# Reading a nanobody interface on a MobA/VirD2-like nuclease domain

The target was a MobA/VirD2-like nuclease domain-containing protein from Halalkalicoccus, possibly a single domain of it: MHGDARDTIYKTDYADDAGTEKLTNYLQHDQQAIRDRTGRPMSKKEIEQFNEKAAGKRNRHIIISPRDHGERSDEDLDRATRRYMRDMTEERPTADYVYSVHDDKENGRDVHIAMTANDKTDLAMYPDDIERERKRAHETYLEYGRDRTRENEQELQQEQQNERTRGHGRGR

The starting binder was a 116-residue nanobody (VHH): QVQLQESGGGLVQAGGSLRLSCAASGNTSSIYFMGWYRQAPGKEREFVAGIDDVGTSYADSVKGRFTISRDNAKNTVYLQMNSLKPEDTAVYYCAAFKISTAEQYWGQGTQVTVSS

Computed backbone of the complex, before any changes:
Amino acid sequence: MHGDARDTIYKTDYADDAGTEKLTNYLQHDQQAIRDRTGRPMSKKEIEQFNEKAAGKRNRHIIISPRDHGERSDEDLDRATRRYMRDMTEERPTADYVYSVHDDKENGRDVHIAMTANDKTDLAMYPDDIERERKRAHETYLEYGRDRTRENEQELQQEQQNERTRGHGRGR
Amino acid sequence: QVQLQESGGGLVQAGGSLRLSCAASGNTSSIYFMGWYRQAPGKEREFVAGIDDVGTSYADSVKGRFTISRDNAKNTVYLQMNSLKPEDTAVYYCAAFKISTAEQYWGQGTQVTVSS
């Protein structure tokens, strides 16, 4: 197991000077949706509302570059991100976040997360917290995302095929 | 195509409780998220609570007061709303999202009014 945890890059810092548009503008990347905690692509108005909530606050930006960049779909990364952030914010009750998956040719795929909170202590991360979260993110992205997305795709394809071939109008 | 039917709204005094229900029907097989949003008059729609394939989520303003649950056999989610405040007055909308198509389905809404 030595070396596996160091395959995951976890970078975070406070996102000072958040004009609200500046915070989510960092998340925007060609073709990539900004998604809320439910995994849903956010509308322009919803992005504006998040930026308004974040305005004038000390916010946090997190970048996670998980192991196996090229082997994972966007759906793998979306699912793993939602699970990771649910666990990460369990004890941060005023925290809210949005995220996007970036396709960075130099570093492969990574996930960018913007966090805001009404109580700024819900955004605090000290060096020991950051290392703990890197390891937890590593385990979550390694275990949770890769296999489930492939299974879900196979199940969806089978359901679509079944619906097409199950037509009860075969002279029935 | 998915149809969502909300029920359980009404008028209640502050401090009271209500339970909302939302039943999904139609092609429900790839729904990964079901949950509740609300919209007060003159305000934007906001997230309240949801269940997806990784767990539950709550807006800060309702955490500790509202509880979402799901009956998978009935494709139904419930929102137990306790300790209601006048600020909770809104139309509550059920929502369901599908995984691969990013399709979003919304109910017609049910009115919740909390009097002081």

The site had two main parts, both rich in arginine: a target loop running from R35 to S43, and a helical face carrying E75, D78, R79, R82, R83, R86 and E90. At the start, the binder's CDR2 lay mostly against the helical face, while its F33, F47, F97 and Q104 met the loop. Numbering is sequential along each chain and follows no antibody scheme.

All structures and binding outcomes here were computed, not measured. Each design was built on and compared with the best so far, which I call the working design.

## 1. S29D+F33L

Introducing S29D+F33L into the binder sharply lowered its predicted affinity. In CDR1, S29 had made no lasting contact, while F33 had rested on target T38. The variant could not be placed reliably on the target. Leucine may have been a poor substitute for the flat aromatic ring, but with two replacements at once I could not assign the blame.

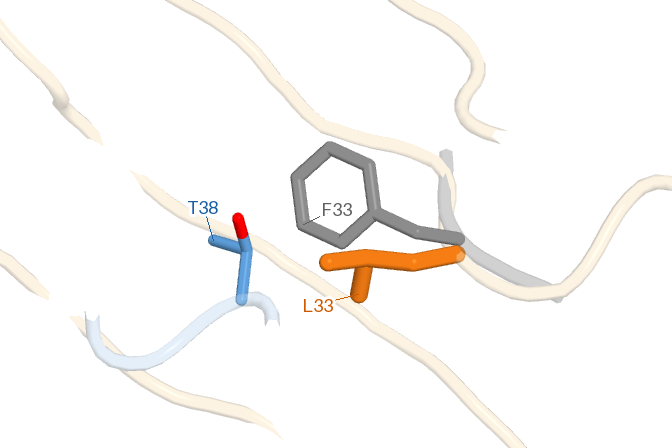
F33L beside target T38, with the variant laid onto the earlier pose, the old side chain in gray, the new one in orange and the target in blue. In every panel, a dashed line is a polar contact in that particular model; only those that persist from model to model count as bonds in the text.

## 2. T56P

Against the working design, T56P was predicted to be weaker. The backbone of T56, in CDR2, had formed a hydrogen bond with target R86, and with proline no dependable pose emerged. Proline restricts backbone geometry, so it may have pulled this stretch out of the shape that met the arginine.

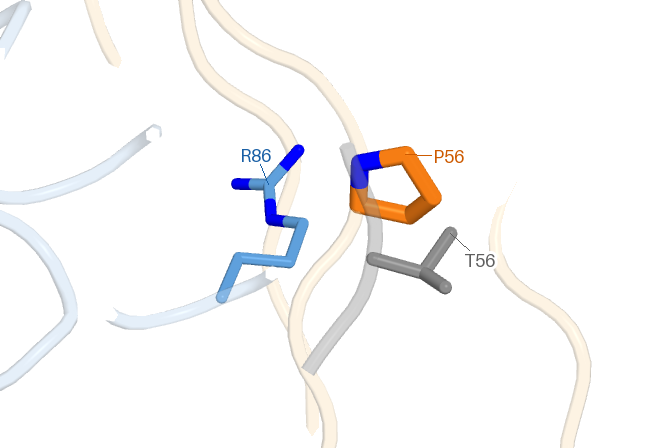
T56P beside target R86.

## 3. S57T+Q104F

Checked in silico, S57T+Q104F looked like a major downgrade. S57 in CDR2 had only grazed target R37 and R86, whereas Q104 in CDR3 had lain against target R40. The variant found no convincing placement. An aromatic ring can stack on arginine, but nothing suggested that happened here, and either replacement could have done the damage.

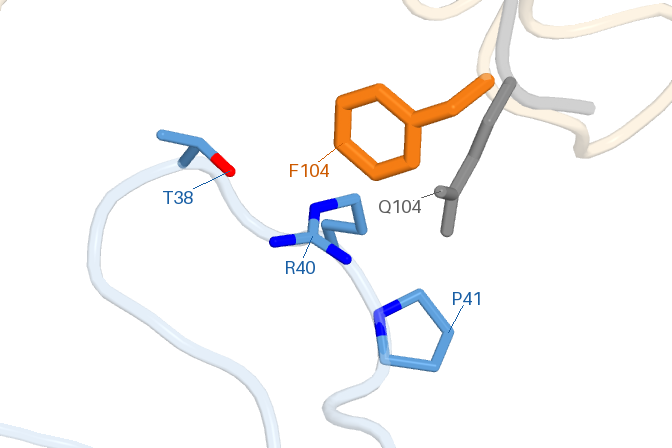
Q104F laid onto the earlier pose, with target T38, R40 and P41.

## 4. S29L

Here S29L greatly lowered predicted binding. The CDR1 serine had no persistent partner on the target, yet leucine left the complex without a reliable pose. The contacts did not explain this, although an effect on the shape of CDR1 was conceivable. The starting sequence remained the working design.

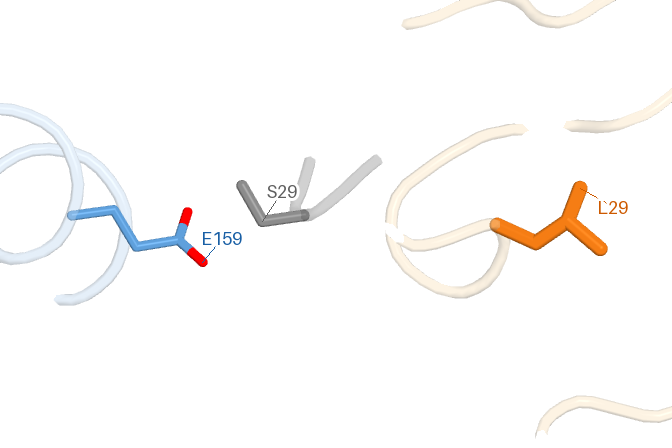
S29L laid onto the earlier pose, with target E159.

## 5. I99K

The replacement modeled in this case was I99K, and it appeared to enhance binding greatly. In CDR3, I99 had leaned on target E75, whereas the lysine held no steady contact. Elsewhere, binder S57 settled against target R86, and framework D60 came away from target T94.

My inference was that a positive, flexible side chain suited the neighborhood of acidic target E75 and D78 better than a hydrophobic one, though no salt bridge in this model confirmed it. I99K was carried forward.

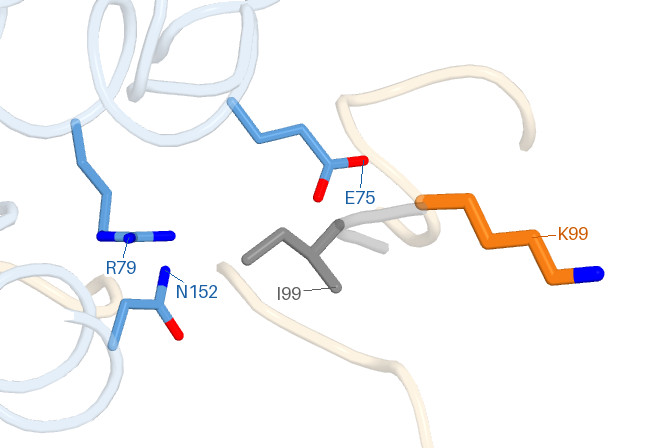
I99K with target E75, R79 and N152.

## 6. F97D

As I read the prediction, F97D was a heavy loss for binding. F97 in CDR3 had pressed against target R40, and the aspartate variant had no trustworthy pose. An acid beside an arginine looks attractive on paper, but this position probably needed the broad surface of the ring more than an opposite charge.

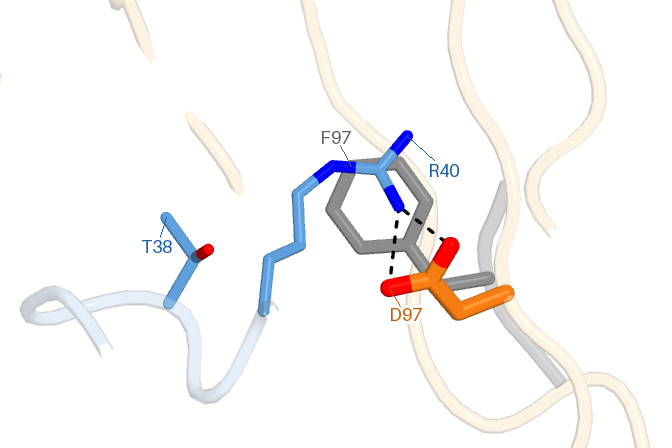
F97D with target T38 and R40.

## 7. S100P

Putting S100P into the binder lowered its predicted affinity. S100 in CDR3 had brushed target R35 and E75, and proline brushed only E75. The pose shifted: framework K63 gained a hydrogen bond to the backbone of target P93, but target R86 lost both its salt bridge with binder D52 and its packing with binder S57. A stiffer CDR3 may thus have exacted its cost over in CDR2.

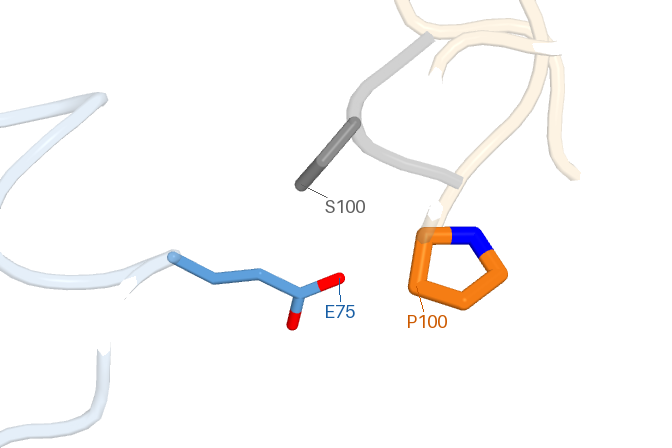
S100P near target E75, with the old binder laid onto the new pose.

## 8. Q104L

Compared with the working design, Q104L was computed to be far weaker. Glutamine had rested on target R40, and leucine gave no well-defined complex. Since the two are similar in size, I suspected that the polar amide mattered. That would also fit design 3, where phenylalanine occupied this position alongside a second replacement.

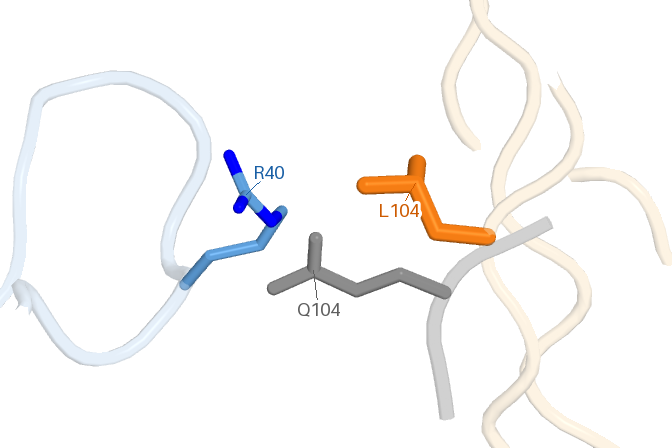
Q104L beside target R40.

## 9. D53Q

Tested in silico, D53Q looked like a severe downgrade. D53 in CDR2 had lain against target R79 and formed a salt bridge with target R82. With glutamine, the binder could not be positioned with any certainty. Losing a negative charge beside these arginines was the likely cause, though the longer side chain may have contributed.

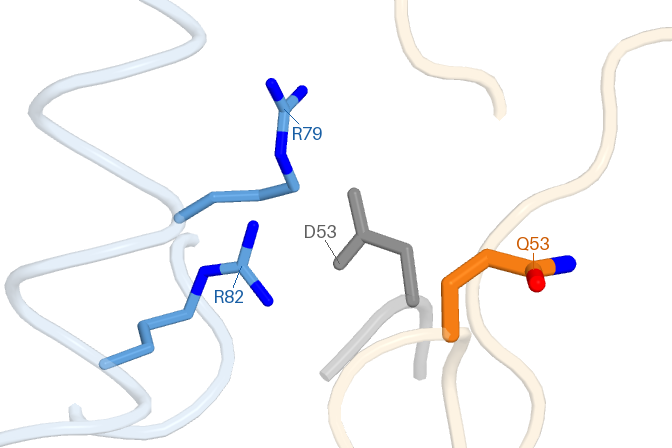
D53Q laid onto the earlier pose, with target R79 and R82.

## 10. Y32F

Here Y32F cut predicted binding steeply. Y32 in CDR1 had made a hydrogen bond to the backbone of target T38, and the phenylalanine variant had no reliable pose. Only the hydroxyl had been removed, which suggested that a ring at this position depended on that polar anchor.

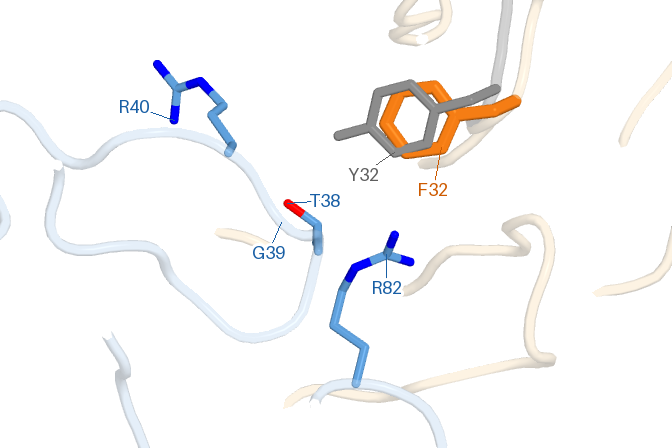
Y32F with target T38, G39, R40 and R82.

## 11. Y32Q

What was modeled next was Y32Q, and it appeared to impair binding badly. Glutamine did not reproduce the tyrosine's bond to target T38 and only skimmed target D78 and R82. CDR2 suffered too, losing the D52 salt bridge and S57 packing with target R86, as well as the V54 backbone hydrogen bond to target R83. Polarity alone was apparently not enough at position 32.

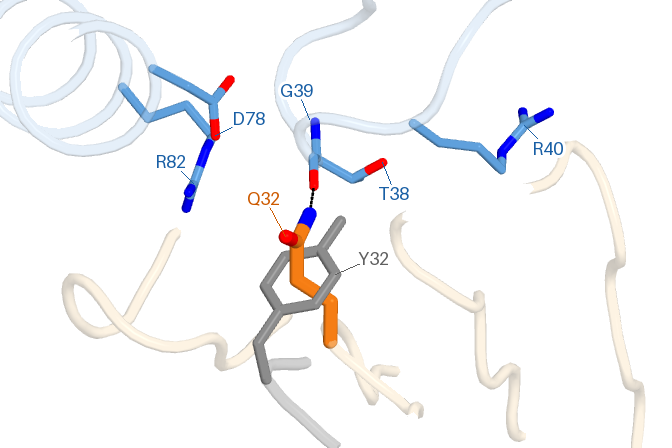
Y32Q with target T38, G39, R40, D78 and R82.

## 12. F33W

To my eye, F33W was a large predicted loss for binding. Phenylalanine had sat on target T38, and tryptophan left no credible placement. Its larger ring system may have crowded the target loop. Together with the less clear-cut leucine result in design 1, this hinted at a close fit around phenylalanine.

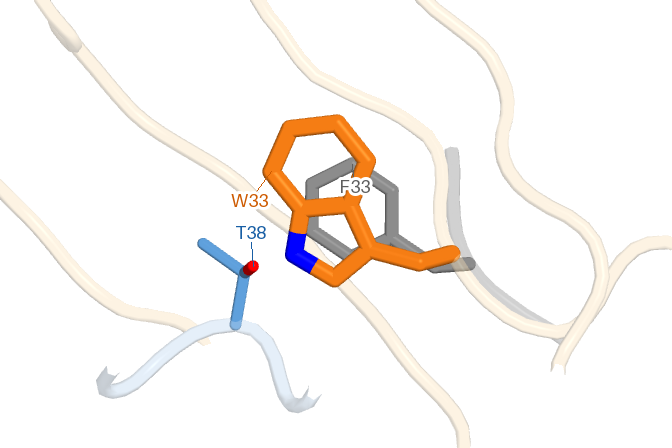
F33W beside target T38.

## 13. Y32N+A102S

Introducing Y32N+A102S raised the binder's predicted affinity. N32 gave up the tyrosine's hydrogen bond and made only glancing contact with target T38 and R82. In CDR3, where A102 had lacked a steady partner, S102 formed a backbone hydrogen bond to target R40 and nestled against target M42 and S43.

The pose shifted, and the backbone of binder K99 gained a hydrogen bond to target R35. There were apparent costs: framework F47 left target R37 and T38, binder V54 lost its packing on target R83, and binder D53 came close to the like-charged target E75 and D78. I inferred that better engagement of the loop by CDR3 outweighed these, but neither replacement was tested alone. Both entered the working design.

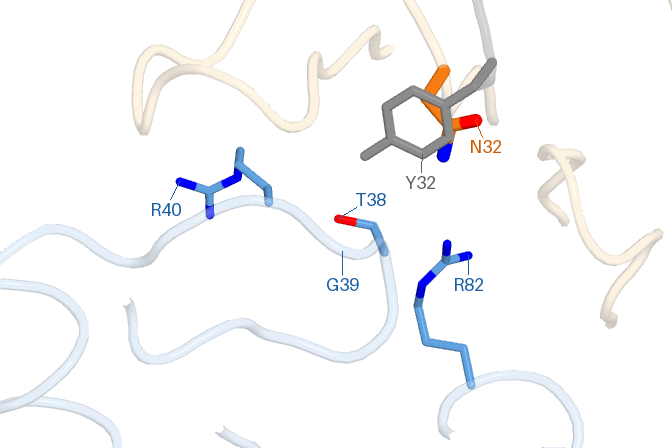
Y32N with target T38, G39, R40 and R82.

## 14. T101S

Set against the working design, T101S was predicted to be stronger. Threonine and serine at this CDR3 position both just grazed target R40 and P41, so the local contacts offered no explanation. Binder V54 did regain its packing on target R83, and perhaps dropping a methyl group let the binder seat more comfortably. T101S was kept.

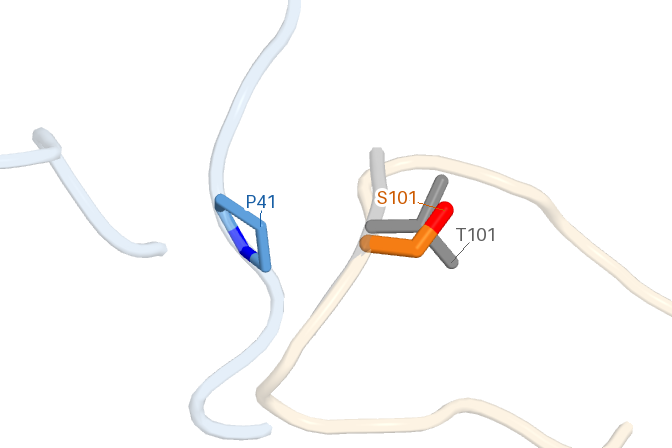
T101S beside target P41.

## 15. S101G+S102V

Checked by computation, S101G+S102V looked like a steep downgrade. S101 had lightly touched target R40 and P41, and the backbone of S102 had bonded to R40. The variant had no dependable pose. Glycine could have loosened CDR3, or the branched valine could have hindered its approach to the target loop, and this design could not separate the two.

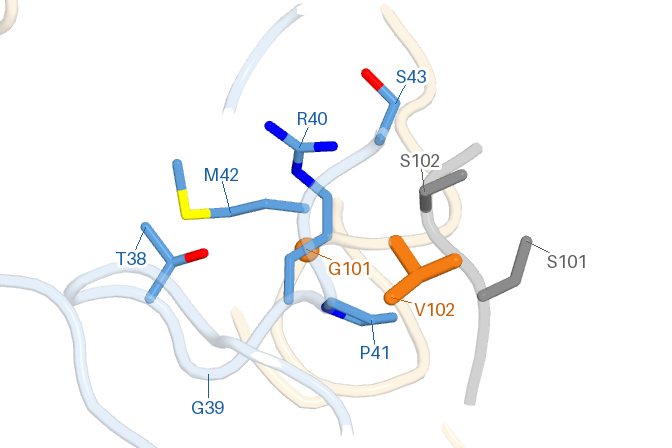
S101G+S102V laid onto the earlier pose, with target T38 through S43.

## 16. D52N

Here D52N lowered modeled binding. D52 in CDR2 had formed salt bridges with target R82 and R86. The variant adopted a different pose, in which asparagine hydrogen-bonded to the backbone of target R37 and T38 and rested on T38. Asparagine has nearly the shape of aspartate, so the charge was probably what had held this position toward the helical arginines.

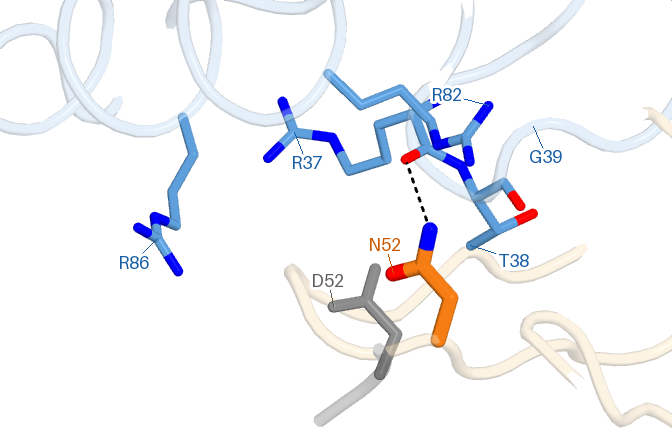
D52N with target R37, T38, G39, R82 and R86.

## 17. K99I+S102A

The pair modeled in this case was K99I+S102A, and it appeared to impair binding severely. Both replacements restored starting residues. In the working design, K99 had by now formed a salt bridge with target D78 as well as its backbone bond to target R35, despite lying near the positive target R82. The S102 backbone had bonded to target R40.

With both reverted, no reliable pose remained. This agreed with designs 5 and 13, although it did not show how much each position contributed.

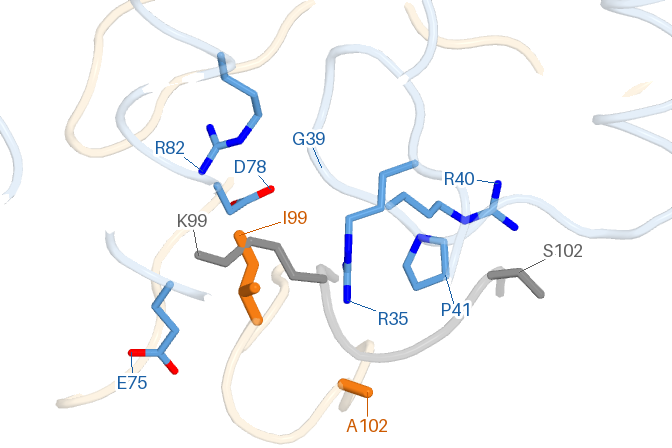
K99I+S102A with target residues including R35, R40, E75, D78 and R82.

## The best design and what the target wanted

The best was design 14, which carried Y32N+I99K+T101S+A102S: QVQLQESGGGLVQAGGSLRLSCAASGNTSSINFMGWYRQAPGKEREFVAGIDDVGTSYADSVKGRFTISRDNAKNTVYLQMNSLKPEDTAVYYCAAFKKSSSEQYWGQGTQVTVSS

It was predicted to bind far better than the starting nanobody, and its interface was modeled with confidence.

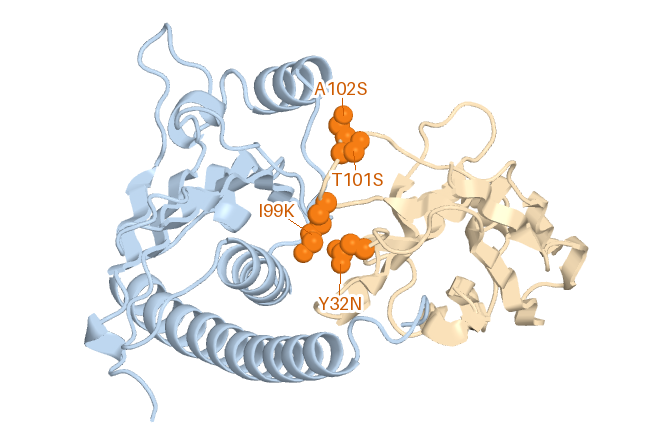
The whole final complex, with the target in pale blue, the binder in pale orange and the side chains that differ from the start as orange spheres.

On the helical face, the predictions favored an acidic CDR2 with an undisturbed backbone. Binder D52 paired with target R82 and R86, D53 paired with R82, and a neutral amide at either position weakened predicted binding. Binder V54 lay against target R79, R82, R83 and Y144, while the backbones of binder G55 and T56 bonded to target R86, with S57 packed alongside. Framework K63 added a salt bridge to target E90, though it, V54 and G55 were never varied.

At the target loop, the predictions favored shape and hydrogen bonding: phenylalanine at binder positions 33 and 97 against target T38, with F97 also on R40, and glutamine at 104, which rested on target R40 and bonded to E46. In the rest of CDR3 they preferred lysine at 99, near target D78, and small serines at 100 to 102. Asparagine at 32 was favored only as tested, together with serine at 102.

The choices to avoid, on these predictions, were proline at binder position 56 or 100, tryptophan at 33, phenylalanine or glutamine at 32, leucine at 29 and a hydrophobic side chain at 104. Nor did the target's many arginines make acid welcome everywhere: the models favored aspartate at 52 and 53, facing the helix, but an aromatic ring at 97, facing the loop.